Client: Which surface of the target does this binder cover? The target is a TraR/DksA family transcriptional regulator from Alphaproteobacteria, and the binder is a nanobody. I number each chain sequentially from its first residue.

Target sequence: MLDTGKLRQKFEARIAKLLESAKEIDAELREKPSPDFEENATEMEDDEVLEGLGNVALEEIGKLRIAIQRIDNGIYETCVECSEPISEARLAAVPHATKCMDCVKD

Starting binder sequence: QVQLVESGGGLVQSGDSLRLSCTASGRKLRFFRMGWYRQAPGKRRELVADIDVGGETNYADSVKGRFTISRDNTKDTVYLQMNSLKPEDTAVYYCNAVHILTLRQYWGKGTQVTVSS

Folding the sequences together gives this model.
Amino acid sequence: MLDTGKLRQKFEARIAKLLESAKEIDAELREKPSPDFEENATEMEDDEVLEGLGNVALEEIGKLRIAIQRIDNGIYETCVECSEPISEARLAAVPHATKCMDCVKD
Amino acid sequence: QVQLVESGGGLVQSGDSLRLSCTASGRKLRFFRMGWYRQAPGKRRELVADIDVGGETNYADSVKGRFTISRDNTKDTVYLQMNSLKPEDTAVYYCNAVHILTLRQYWGKGTQVTVSS
């Protein structure tokens, strides 16, 4: 039985880790460190953070964000092509799958 | 904000080809999943094709083999090559952009494609 609440948390943590690695690379290239006022800091431009990532990481973030949206909409386990359930085994192996095994083979 | 401008629509005959373009301003398309939707009078807006950041594409069954979506991030432009057009393809075609992190959506104003028999 899938716990989509735990999966959601796992996906969010993975996205945060990918974004944090971009900040580490960006900070390494910057001429000076930023002040440390996180609770009131102006939020960084989303695209500026993403500039530090390669296409593989960007693709993973996008797939995970879509998976989170599907969880929030109650369709995480529903094939986008045929509307039949996606098996728990498939979602365990490919957490961001949007198609059941029958539809992915076609 | 992202501003999307479609172009390339028009009146053509059955069997003809058209190429639609959608150019973005304000932000880089590299960070967006891009798509084309269409809406015929009296019908719901439907997905025609989309393309993710890595270039993976998805097509509606009704256009597979006839339409090709592509993107050029250096020009912040997404394209829809439409071949073997049919009267059923007559619709307003809308460009759609979805930011990969925020999932915020942006829509163009649309471009009319009319296919006569």

Consultant: It covers a mostly helical face. Target acids E43, D46, D47, E51 and E59 ring a greasy strip of L19, L50, L58 and I66, with basic K63 and R65 nearby. In the starting binder, CDR1 residues R27 and K28 form salt bridges with the target's D47 and E51, while R30 hydrogen-bonds to N55 and to the backbone of L53. CDR3 residues I100, L101 and L103 supply most of the greasy contact. Everything here, structures and effects on binding alike, comes from computer prediction; nothing has been measured.

Client: Take a variant with three replacements: G to N at position 26 and R to F at position 33, both in CDR1, and G to L at position 54 in CDR2. How does it fare?

Consultant: Predicted binding is much weaker, so the parent sequence stays as it is. In the parent, G26 has no steady contact, while R33 and G54 only graze the target's I66 and E59. The model finds no reliable placement for the variant, so the contacts don't explain the drop, and no single replacement can be blamed.

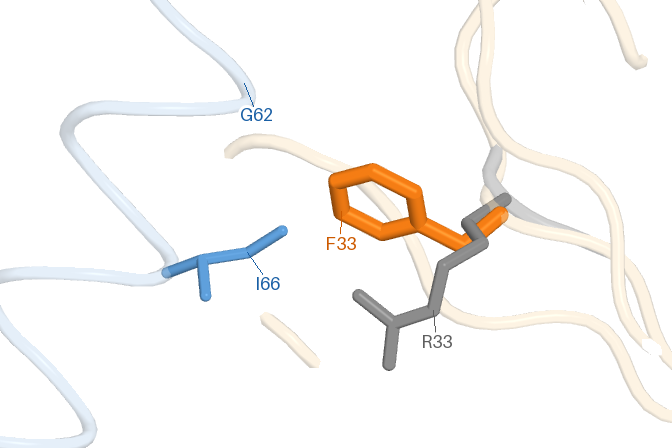
R to F at position 33, with the old side chain gray, the new one orange and target residues G62 and I66 blue. Dashes in these pictures mark polar contacts in a single prediction; the text follows the consensus of the predictions, so the two can differ.

Client: What about L to F at position 101, in CDR3?

Consultant: This replacement is predicted to be very harmful, and the parent is kept. L101 packs against the target's L19 and D46, and its backbone hydrogen-bonds to R65. With F101 the model has no dependable pose. One plausible reason is size: the aromatic ring is bulkier than leucine and may not fit the same space.

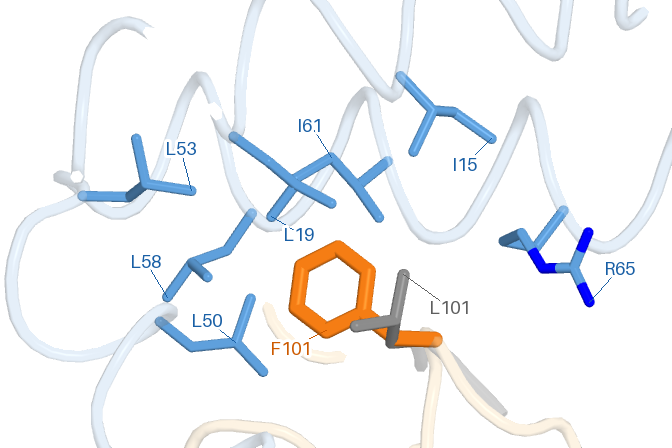
L to F at position 101, laid onto the earlier pose, near target residues L19, L50, L58 and R65.

Client: Next door in CDR3, T to E at position 102?

Consultant: It is predicted to weaken binding greatly, and is not carried forward. T102 makes only light contact with the target's D46. Glutamate brings a negative charge towards an already acidic patch, so repulsion is a likely cause, though the variant's own pose is too uncertain to show it.

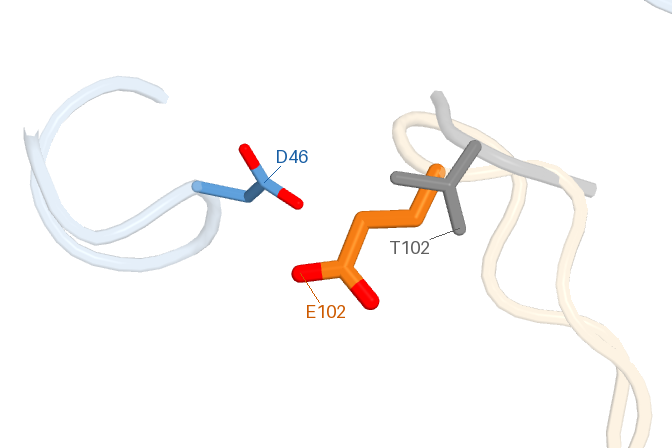
T to E at position 102, laid onto the earlier pose, near target residue D46.

Client: Now R to F at position 33 by itself?

Consultant: Alone, it is predicted to be helpful, and F33 joins the parent sequence. R33 hardly meets the target's I66, whereas F33 packs against both I66 and G62. V53 in CDR2 also gains contact with N55. A nonpolar ring probably suits I66 better than a charged side chain does.

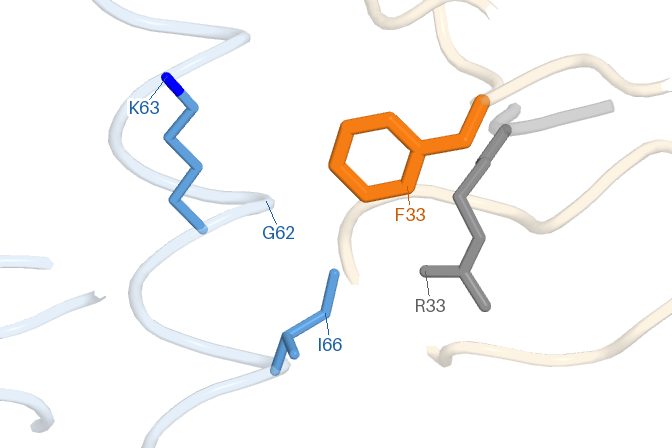
R to F at position 33, near target residues G62, K63 and I66.

Client: Then three together: G to N at position 26, D to K at position 52 in CDR2, and T to S at position 102?

Consultant: Predicted binding is stronger, and all three are carried forward. D52 sits close to the target's E59, acid against acid; K52 still packs there but with the opposite charge. S102 keeps the hydrogen bond and packing that T102 has with E43, and N26 has no steady contact. The charge swap at 52 is the likeliest contributor, but the three are not tested separately.

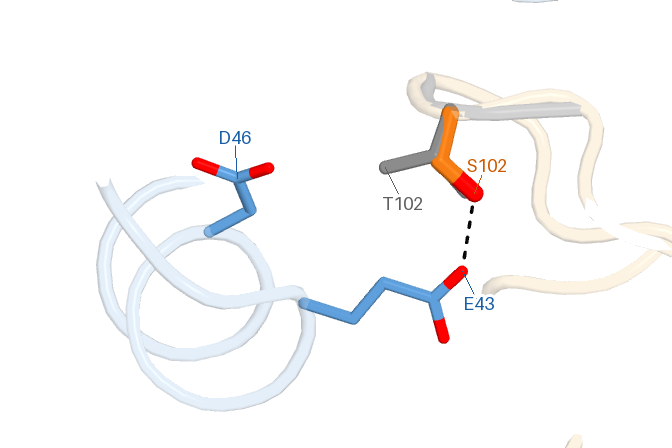
T to S at position 102, near target residues E43 and D46.

Client: Another trio: R to W at position 30, F to Y at position 33, and I to L at position 100?

Consultant: The trio is predicted to be very harmful, so the parent is unchanged. R30 hydrogen-bonds to N55 and the backbone of L53 and packs on L58; F33 lies on G62 and I66; I100 packs on L50 and L58. Every one of those contacts is put at risk, and no trustworthy pose shows which survive. The harm can't be assigned to one replacement.

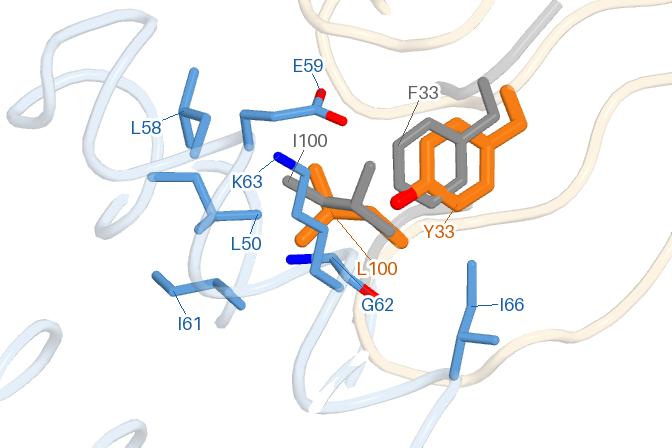
I to L at position 100 and F to Y at position 33, near target residues L50, L58, G62 and I66.

Client: And G to L at position 54, on its own?

Consultant: Here it is predicted to strengthen binding, and L54 enters the parent sequence. The backbone hydrogen bond to the target's E59 remains, and the new side chain packs on N55, V56 and E59. K52 also gains contact with K63, and I100 with G62. Leucine probably helps by covering surface that glycine, lacking a side chain, leaves open. The parent now holds all three replacements from the first variant, plus K52 and S102, so that early failure may reflect context or an unreliable prediction.

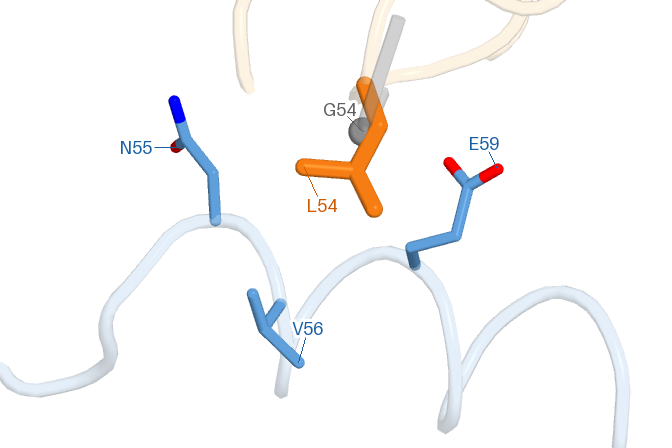
G to L at position 54, near target residues N55, V56 and E59.

Client: Suppose that same position goes from L to N?

Consultant: Predicted binding is weaker, and L54 stays. N54 keeps the backbone hydrogen bond to E59 and some packing there, but loses N55 and V56. V53 also loses its packing on E59. The smaller, polar side chain likely gives up greasy contact without gaining a new partner.

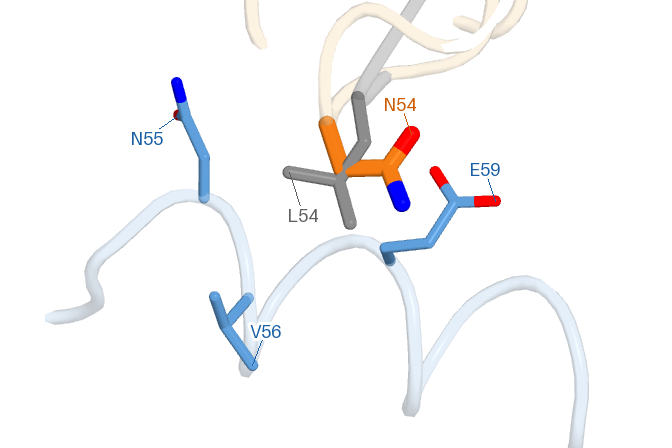
L to N at position 54, near target residues N55, V56 and E59.

Client: At position 103 in CDR3, L to W?

Consultant: That is predicted to weaken binding greatly, and the parent stands. Oddly, W103 packs on the same target residues as L103: R65, I66 and Q69. The losses are elsewhere, as R30 no longer packs on L58, nor K52 on E59 and K63, while L101 gains L50. Perhaps the much larger tryptophan shifts the binder slightly.

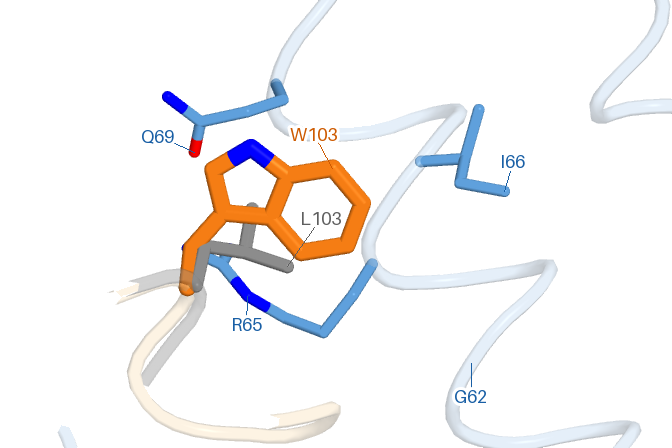
L to W at position 103, near target residues G62, R65, I66 and Q69.

Client: Back to position 101, this time L to Y?

Consultant: The replacement is predicted to be very harmful, and L101 is retained. In the current parent, L101 packs on L19, D46 and R65 and keeps its backbone hydrogen bond to R65. The model can't place Y101 with confidence. Tyrosine is both larger and more polar than leucine, and either trait could count against it beside L19.

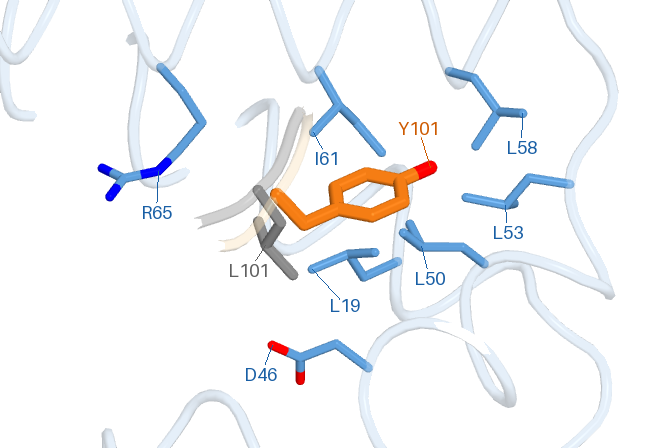
L to Y at position 101, laid onto the earlier pose, near target residues L19, D46, L50 and R65.

Client: In CDR2, N to Q at position 58?

Consultant: It is predicted to be harmless: binding comes out about the same, and the parent keeps N58. N58 hydrogen-bonds to the target's K99, while Q58 merely brushes it. That hydrogen bond, at the edge of the interface, seems to add little in the prediction.

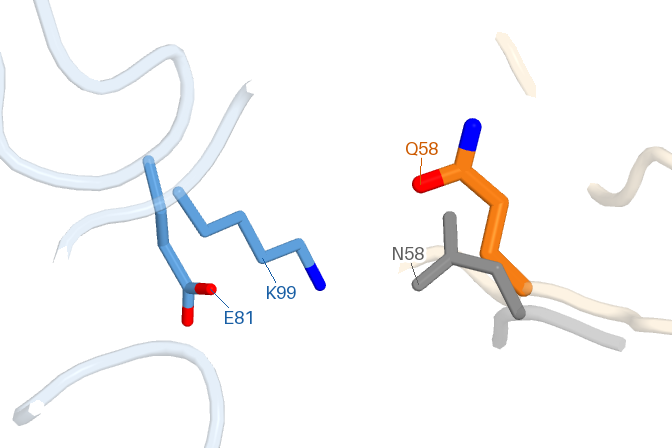
N to Q at position 58, near target residues E81 and K99.

Client: V to D at position 53, also in CDR2?

Consultant: Predicted binding is far weaker, and V53 stays. V53 packs on N55, L58 and E59, and its backbone hydrogen-bonds to E59. Aspartate would put a negative charge beside greasy L58 and acidic E59, a poor match for both. No firm pose emerges for the variant.

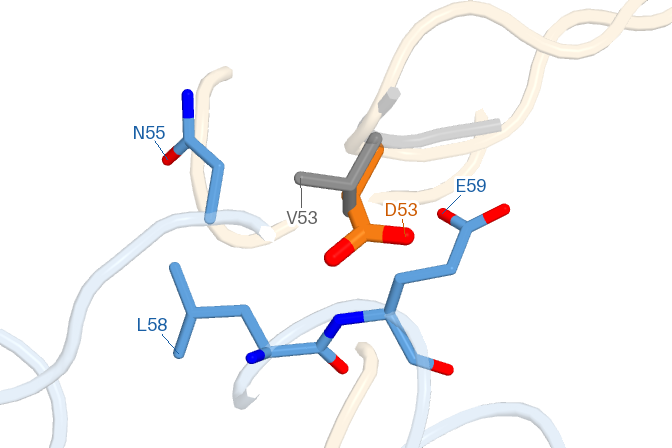
V to D at position 53, laid onto the earlier pose, near target residues N55, L58 and E59.

Client: R to N at position 30, alone?

Consultant: This one is predicted to be very harmful and is dropped. R30's side chain hydrogen-bonds to both N55 and the backbone of L53, and packs on L58. Asparagine is shorter and uncharged, so it probably can't make all three contacts, though the model offers no clear pose to check.

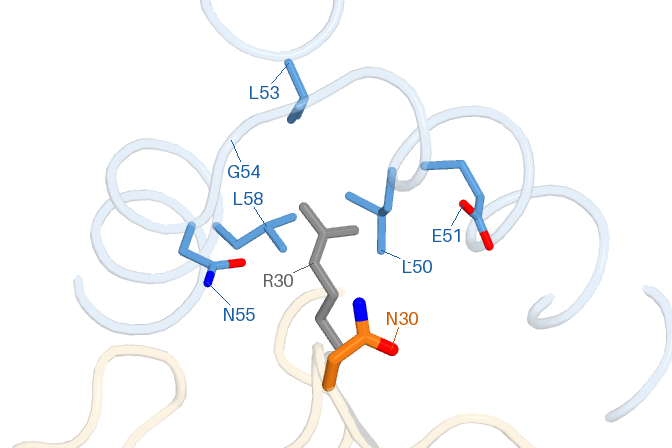
R to N at position 30, laid onto the earlier pose, near target residues L53, N55 and L58.

Client: I to M at position 100?

Consultant: It is predicted to weaken binding greatly, so I100 remains. I100 packs on the target's L50, L58 and G62. Methionine is also greasy, so polarity doesn't account for the drop; its longer, more flexible chain may fill the space less well. With the variant's pose unsettled, that stays a guess.

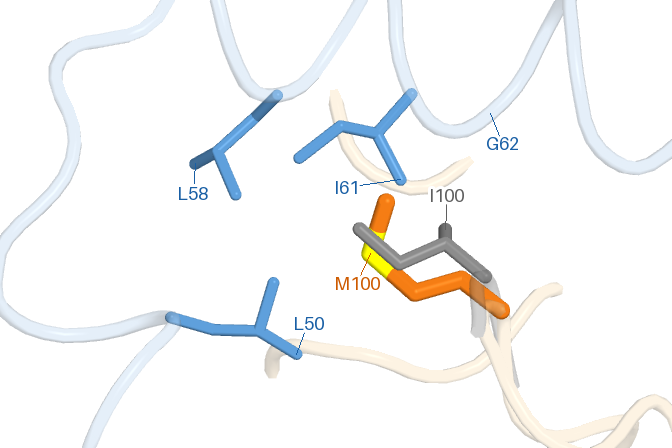
I to M at position 100, near target residues L50, L58, I61 and G62.

Client: Three more at once: R to Y at position 27, R to G at position 30, and Y to L at position 106 in CDR3?

Consultant: Together they are predicted to be very harmful, and none is adopted. R27 forms salt bridges with E43 and D47 and packs on M44; R30 holds L53, N55 and L58; Y106 hydrogen-bonds to E43 and packs on it. The variant removes two positive charges from an acidic surface, a likely part of the problem. The shares of the three can't be separated, and the pose is not reliable.

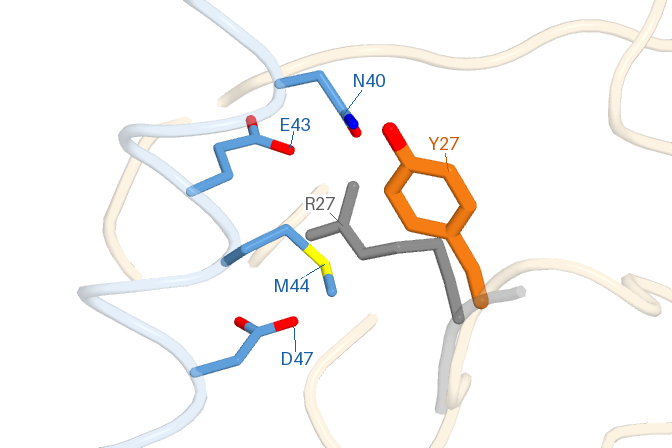
R to Y at position 27, laid onto the earlier pose, near target residues E43, M44 and D47.

Client: L to M at position 54?

Consultant: Predicted binding is essentially unchanged, so the parent keeps L54. M54 retains the packing on N55, V56 and E59 and the backbone hydrogen bond to E59. R27 loses its contact with M44, at no evident cost. Two greasy side chains of similar size appear interchangeable here.

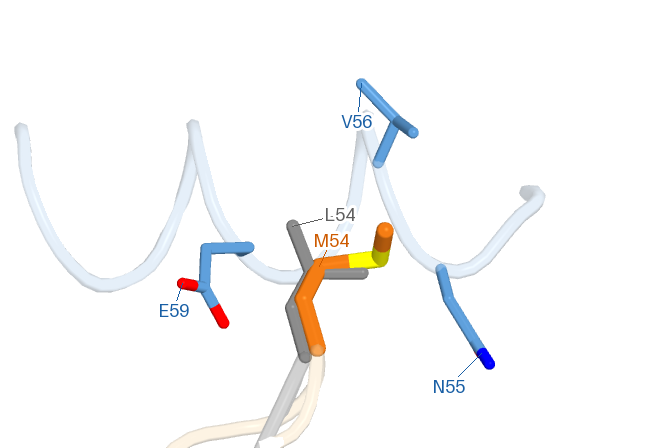
L to M at position 54, near target residues N55, V56 and E59.

Client: V to F at position 53?

Consultant: Predicted binding is much weaker, and V53 is kept. F53 still packs on L58 and E59 and holds the backbone hydrogen bond, but loses N55. L101 even gains L50 and I61. The contacts alone don't explain so large a drop; the ring's extra bulk is a possible cause.

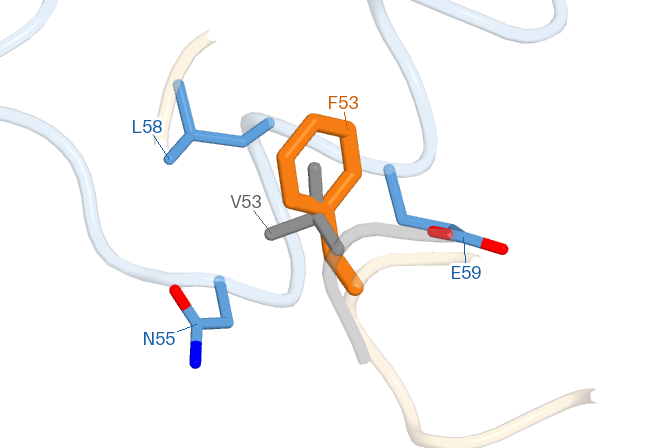
V to F at position 53, near target residues N55, L58 and E59.

Client: L to F at position 103?

Consultant: It is predicted to be harmful, though less so than tryptophan there, and L103 stays. F103 keeps R65, I66 and Q69. Meanwhile N58 loses its hydrogen bond to K99 and L101 its packing on R65, while L101 gains L50. Again, a larger ring may disturb its surroundings.

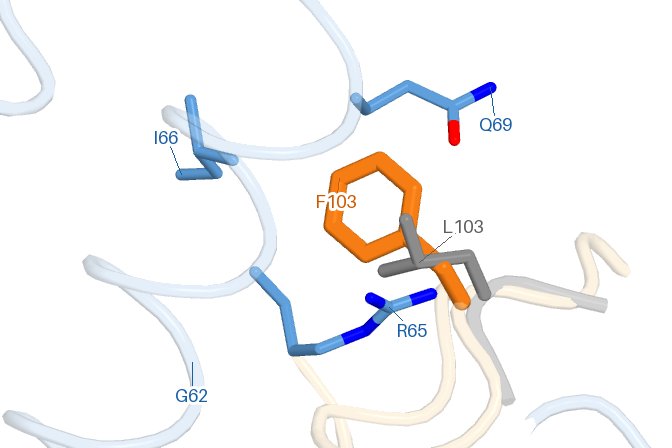
L to F at position 103, near target residues G62, R65, I66 and Q69.

Client: And K to D at position 52, V to L at position 53, and L to I at position 101, all together?

Consultant: The combination is predicted to weaken binding greatly, and the parent is unchanged. K52 packs on E59 and K63, V53 on N55, L58 and E59, and L101 on L19, D46 and R65. D52 restores an acid near E59, which probably hurts, but the effects of the three can't be told apart and no pose is dependable.

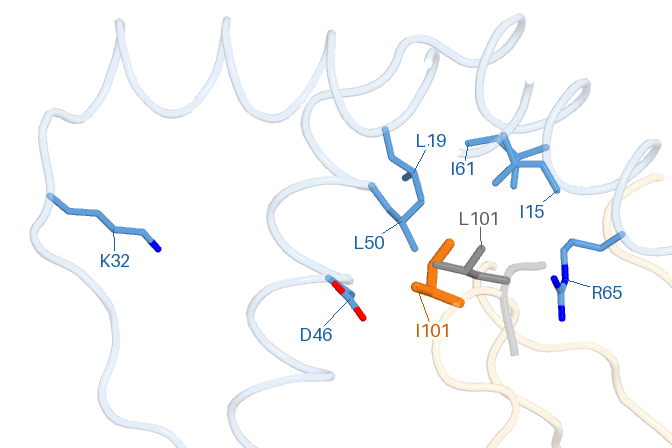
L to I at position 101, near target residues L19, D46, L50, I61 and R65.

Client: So which sequence comes out best overall?

Consultant: The current parent, which differs from the start by N26, F33, K52, L54 and S102. Its predicted binding is far stronger than the starting binder's, and its modelled interface is confident.

Best binder sequence: QVQLVESGGGLVQSGDSLRLSCTASNRKLRFFFMGWYRQAPGKRRELVADIKVLGETNYADSVKGRFTISRDNTKDTVYLQMNSLKPEDTAVYYCNAVHILSLRQYWGKGTQVTVSS

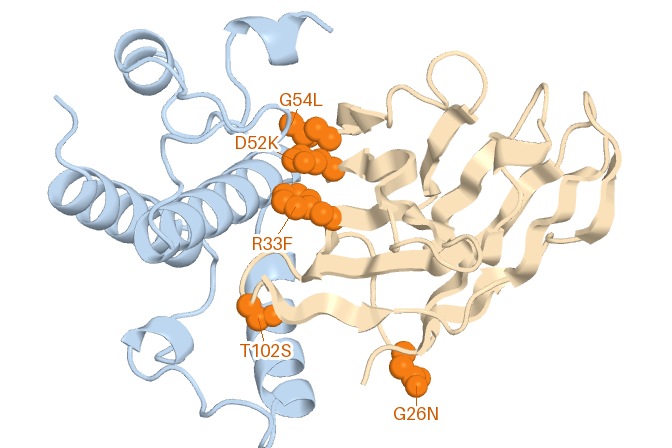
The whole final complex, with the target pale blue, the binder pale orange and the side chains that differ from the start as orange spheres.

Client: What, then, does this target want from a binder?

Consultant: The predictions favor positive charge in CDR1 against the acidic rim. R30 matters most clearly, since asparagine alone is costly there. R27 faces E43 and D47, but is replaced only alongside others, and K28, opposite E51, is never varied. At position 33, phenylalanine suits G62 and I66; tyrosine appears only in a failed trio.

In CDR2, a compact greasy valine fits position 53, where aspartate and phenylalanine each do serious harm. Position 54 wants a greasy side chain of middling size, leucine or methionine, rather than glycine or asparagine. Lysine at 52 looks better than aspartate beside E59, though neither swap is tested alone. Position 58 is forgiving.

In CDR3, the predictions favor isoleucine at 100 and leucine at 101 and 103. Methionine fails at 100, and aromatic rings fail at 101 and 103; I100 to L and L101 to I are seen only in failed combinations. Position 102 accepts small threonine or serine near E43, but not glutamate.

What to avoid, then, is added negative charge facing the target's acids, and bulky rings at 53, 101 and 103.